Researcher: This site poses a mixed chemical problem: an antibody Fv has to cover exposed aromatic side chains while accommodating the charged arginines nearby. The target is a bacterial MbtH-like domain-containing protein.

Target sequence: MNNPFERDDIHYYALVNGEGQYSMWPTTIEVPEGWSVAHGPSDRQSCVEFIEHTWTDMRPKSLIDAMEGTTSSPPE

Starting Fv: VH: EVQLVESGGGLVQPGGSLRLSCAASGFTFSDYYMNWVRQAPGKGLEWVSWIKDDGSSTYYADSVKGRFTISRDNAKNSLSLQMNSLRDEDTAVYYCARSLDLSGEFGLAVWGQGTTVTVSS VL: DIQMTQSPSSVSASVGDRVTITCRASQGILNFLAWYQQKPGKAPKFLIYAAFKSASGVPSRFSGSGSGTDFTLTISSLQPEDFATYYCLQSYSSPFTFGGGTKVEIK

Modeller: All structures and binding outcomes here are computed from modelled interfaces, not measured. Numbering is sequential along each chain; binder residues carry VH or VL, and unprefixed residues are the target's. Initially, VL covers M24 and W25, while VH D53 and VH E105 form salt bridges with R7 and R44, respectively.

Researcher: How does VL S93→D alter recognition of the target?

Modeller: Predicted recognition improves greatly. The serine in CDR-L3 has no steady partner, whereas aspartate rests against N2. Engaging the target's polar N-terminus may help, though that contact is modest for so large a gain. The substitution enters the parent sequence, on which the next step builds.

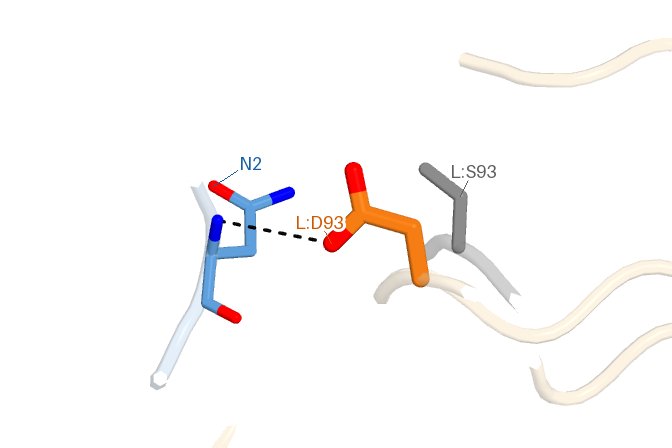
VL S93→D beside N2, with the old side chain gray, the new one orange and target residues blue. Throughout, dashed lines are the polar contacts of just the one model drawn; the text goes by what most predictions agree on, which may be fewer bonds.

Researcher: Is VL S91→D expected to increase affinity?

Modeller: No, a large decrease is expected. This CDR-L3 serine only grazes R44, and with aspartate the complex cannot be placed reliably. A nearby arginine may not repay the cost of burying a carboxylate, but that is conjecture. The parent sequence keeps serine.

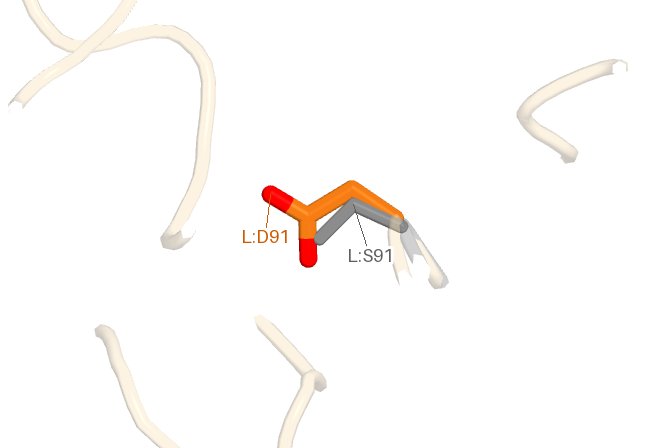
VL S91→D laid onto the parent's pose, with no target residue close enough to draw.

Researcher: Tell me if VH S57→K compromises binding.

Modeller: Yes, predicted binding is compromised. The CDR-H2 serine hydrogen-bonds to E6, while lysine finds no lasting partner. VH K52 also loses its bond to the E6 backbone, and CDR-H3 contacts rearrange, so the cost may be spread across both loops. Serine stays.

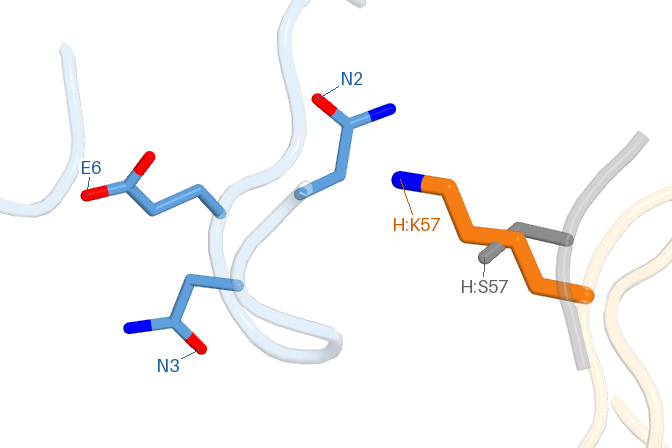
VH S57→K with N2, N3 and E6.

Researcher: What does VL K53→A do to recognition?

Modeller: Modelled recognition improves. Both residues lie against W25 from CDR-L2, suggesting that a methyl group suffices and avoids holding a flexible, charged chain beside the ring. The gain comes although VH K52 loses its E6 backbone bond and VL L30 leaves M24. Alanine joins the parent sequence.

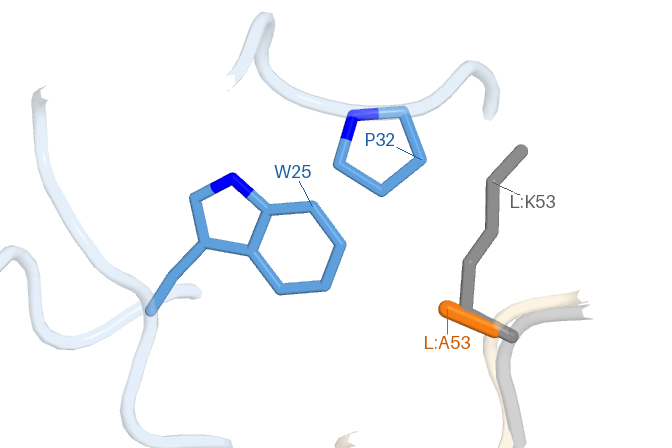
VL K53→A with W25 and P32.

Researcher: Should VL Y92→F raise affinity?

Modeller: No, little change is expected. This CDR-L3 residue bonds to R44 through its backbone, which phenylalanine does without the hydroxyl. VH Y33 gains contact with F5 to no evident benefit, and tyrosine is retained.

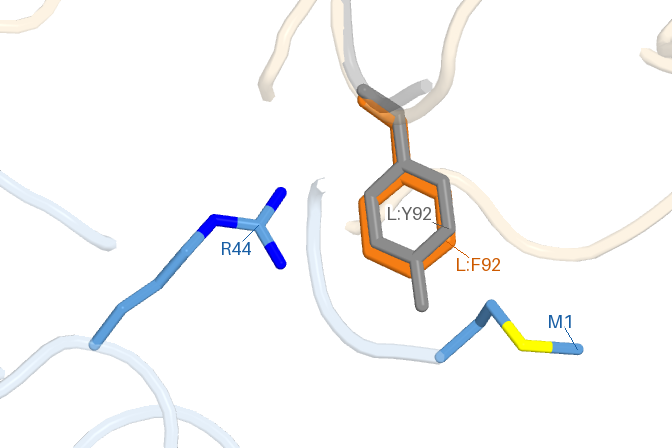
VL Y92→F with M1 and R44.

Researcher: Does VH S103→Y compromise binding?

Modeller: Yes, binding is predicted to weaken. Serine in CDR-H3 sits against Y12; tyrosine meets I10 instead, while VH K52 loses R7 and VH D101 loses P26. The ring is probably too bulky for the serine's place, and it is not kept.

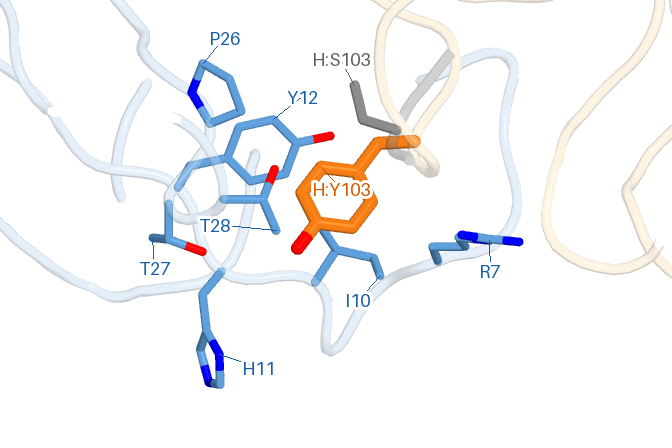
VH S103→Y with surrounding residues including R7, I10, Y12 and P26.

Researcher: How does VH L102→T affect recognition?

Modeller: Predicted recognition is essentially unchanged. The CDR-H3 leucine brushes R7, I10 and T28. Threonine makes a backbone hydrogen bond to R7, and VH Y33 reaches F5. The new bond may merely replace one to water. Leucine stays.

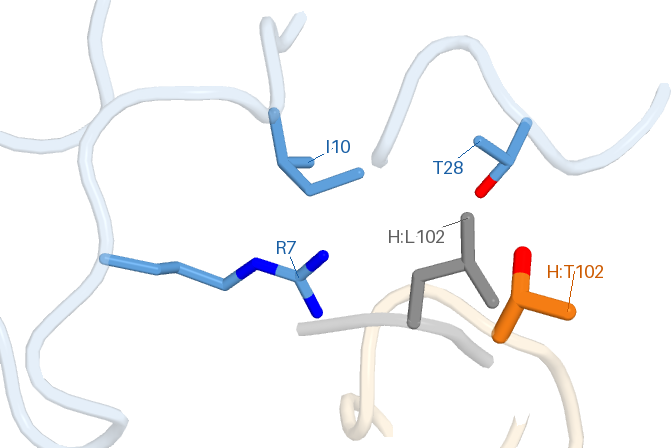
VH L102→T with R7, I10 and T28.

Researcher: Is higher affinity expected from VH E105→W?

Modeller: No, a decrease is expected. This CDR-H3 glutamate lies against F5 and R44, hydrogen-bonds to Y12 and pairs with the charge of R44. Tryptophan touches N3, Y12 and R44 but makes neither polar interaction, and VH D101 loses P26. Extra surface apparently cannot replace that chemistry, so glutamate remains.

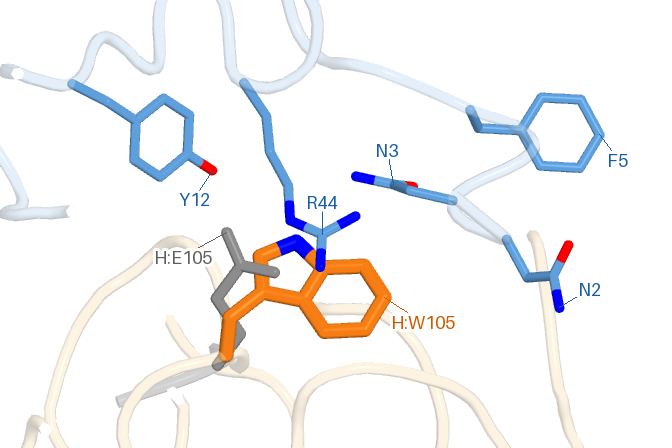
VH E105→W with N2, N3, F5, Y12 and R44.

Researcher: Tell me whether VH S57→Q impairs binding.

Modeller: No, modelled binding is intact. In the current parent sequence this serine has no steady contact, and glutamine only skims P4. Little is lost or gained, and the substitution is not carried forward.

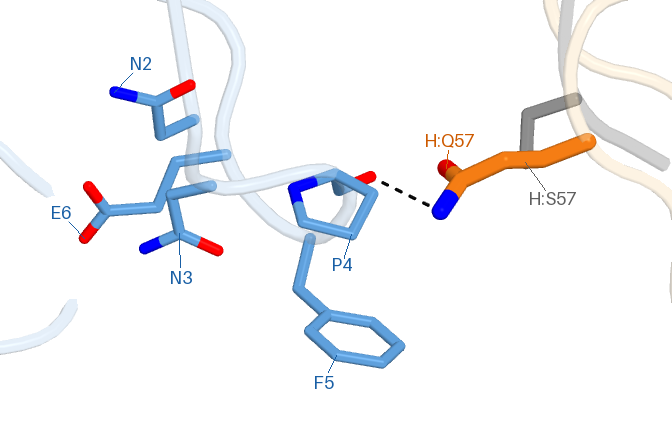
VH S57→Q with N2, N3, P4, F5 and E6.

Researcher: And how does VH S57→E alter recognition?

Modeller: Computed recognition stays about the same. Neither serine nor glutamate holds on to the target, and serine remains. The earlier penalty may therefore be particular to lysine, or to that earlier parent, which had an E6 bond to lose.

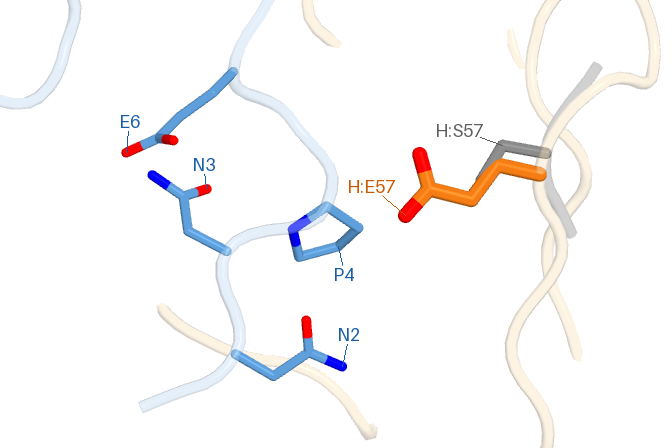
VH S57→E with N2, N3, P4 and E6.

Researcher: Would the reversion VL D93→S increase affinity?

Modeller: No, no real change is expected. Aspartate now only grazes F5, and serine has no stable partner. The large advantage from the first step does not reappear in this background, and the contacts do not fully explain why. Aspartate is retained.

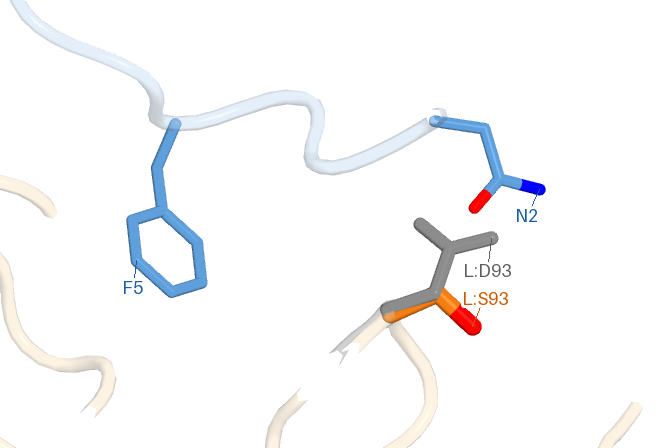
VL D93→S with N2 and F5.

Researcher: Is binding compromised by VL D93→M?

Modeller: No, it is predicted to hold. Methionine gives up the faint F5 contact and settles on nothing else. Acidic, small polar and hydrophobic residues thus fare alike here, suggesting a peripheral position. The parent sequence is unchanged.

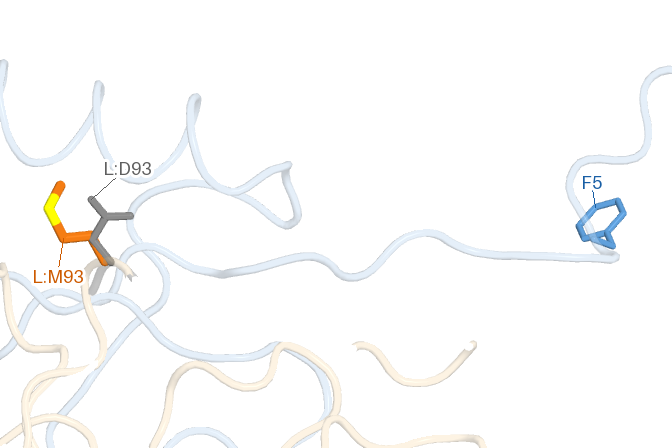
VL D93→M with F5.

Researcher: How does recognition respond to VL Y49→R?

Modeller: It worsens in the prediction. This framework tyrosine lies against W25 and I29, while arginine keeps only W25. A new contact between VL F52 and S23 does not compensate. The nonpolar patch probably suits an aromatic ring better than a charge, and tyrosine stays.

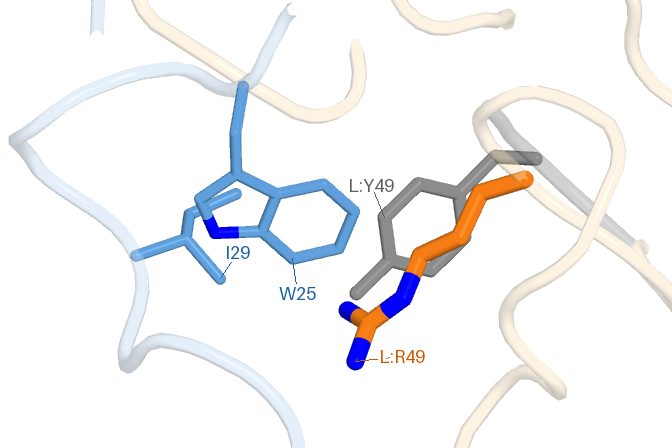
VL Y49→R with W25 and I29.

Researcher: Is VH D53→G expected to raise affinity?

Modeller: No, about the same affinity is expected. Glycine removes the CDR-H2 salt bridge and packing with R7, and VH K52 leaves R7 too. Perhaps this ion pair barely repays the cost of shedding water. The parent sequence keeps aspartate.

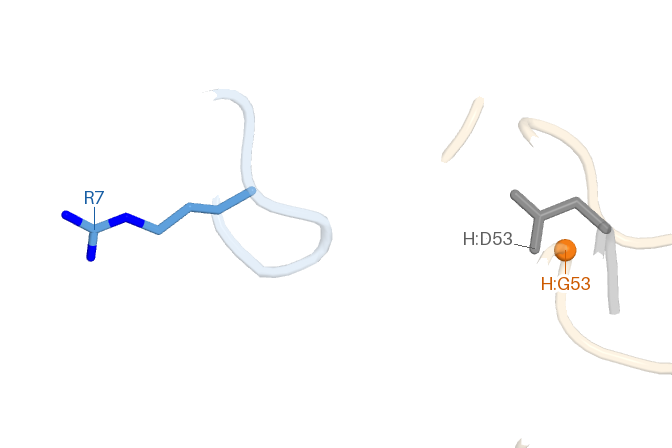
VH D53→G with R7.

Researcher: Tell me if VH E105→Q compromises binding.

Modeller: Yes, predicted binding weakens. Glutamine preserves the packing against F5 and R44 and hydrogen-bonds to both Y12 and R44, but cannot form the salt bridge. Because the shape is nearly the same, this points to the negative charge as what matters. Glutamate stays.

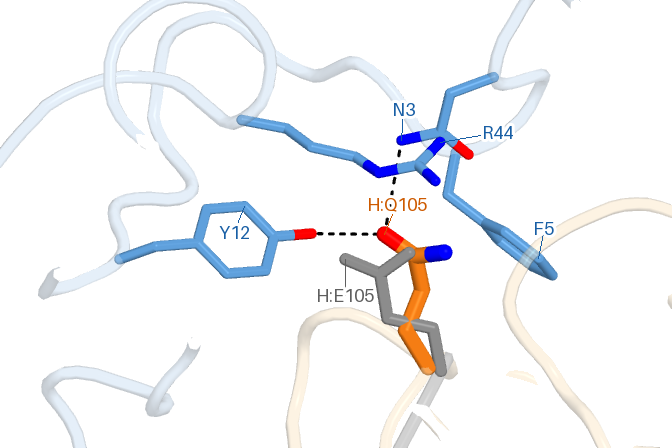
VH E105→Q with N3, F5, Y12 and R44.

Researcher: What happens to recognition with VH L102→P?

Modeller: Modelled recognition is much the same. Proline exchanges leucine's glancing contacts for packing against T28, while VH K52 loses R7. As with threonine, the loop seems tolerant here, and leucine is kept.

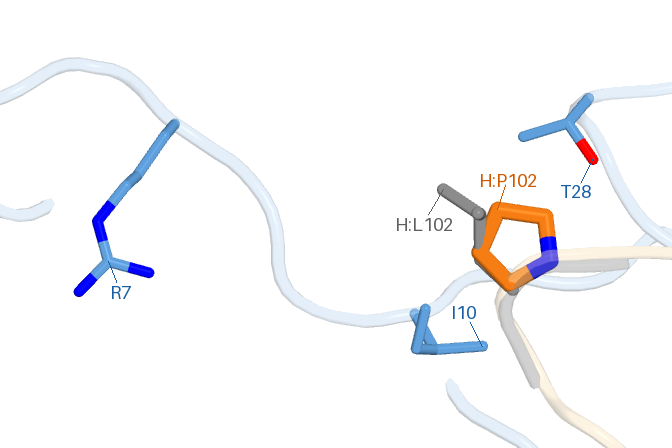
VH L102→P with R7, I10 and T28.

Researcher: Should VH E105→N increase affinity?

Modeller: No, a large decrease is expected. No dependable bound arrangement emerges, so the new contacts are unknown. Asparagine is neutral like glutamine but shorter, so it plausibly lacks both glutamate's charge and its reach toward Y12 and R44. It is not adopted.

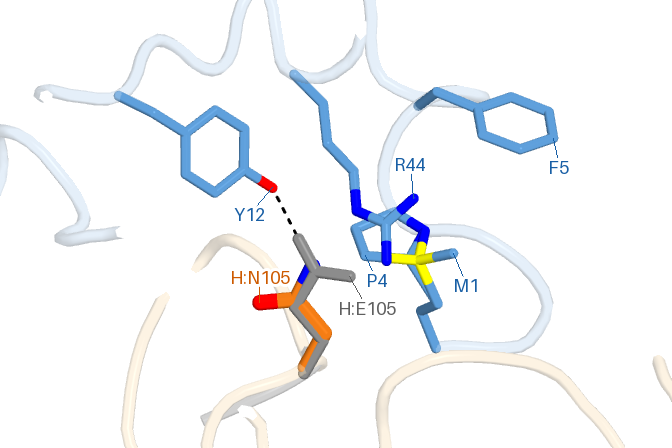
VH E105→N with M1, P4, F5, Y12 and R44.

Researcher: Which design is best overall?

Modeller: The one carrying VL S93→D + VL K53→A. Its predicted binding is far better than that of the starting Fv, and its interface is modelled with confidence.

Final Fv: VH: EVQLVESGGGLVQPGGSLRLSCAASGFTFSDYYMNWVRQAPGKGLEWVSWIKDDGSSTYYADSVKGRFTISRDNAKNSLSLQMNSLRDEDTAVYYCARSLDLSGEFGLAVWGQGTTVTVSS VL: DIQMTQSPSSVSASVGDRVTITCRASQGILNFLAWYQQKPGKAPKFLIYAAFASASGVPSRFSGSGSGTDFTLTISSLQPEDFATYYCLQSYDSPFTFGGGTKVEIK

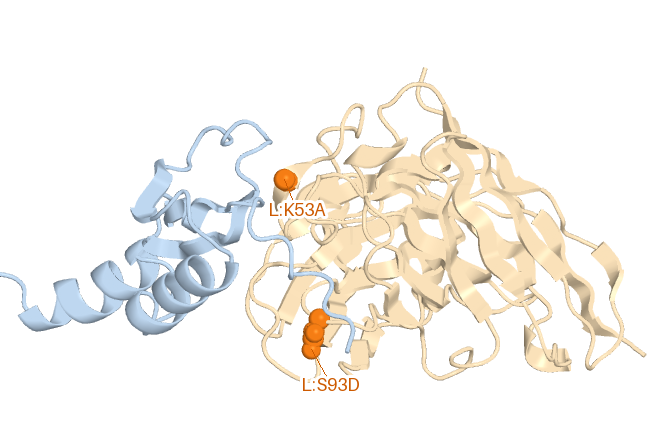
The final complex, with the target pale blue, the binder pale orange and VL S93→D + VL K53→A as orange spheres.

Researcher: What does this target want from a binder?

Modeller: The predictions favor glutamate at VH 105, with the charge and length to engage R44 and Y12, and a small residue at VH 103 beside Y12. Around W25 they favor uncharged packing: an aromatic ring at VL 49 and alanine over lysine at VL 53. VH F106, VL N31, VL F32 and VL F52 also cover the stretch from S23 to P26, though no substitution tests them.

Aspartate at VL 93 is favored in the starting background but dispensable later. VH 53, VH 102 and VL 92 tolerate the replacements tried, as does VH 57 apart from lysine. Besides that lysine, the predictions argue against neutralising VH 105, especially with a shorter side chain, and against bulk at VH 103, arginine at VL 49 and aspartate at VL 91.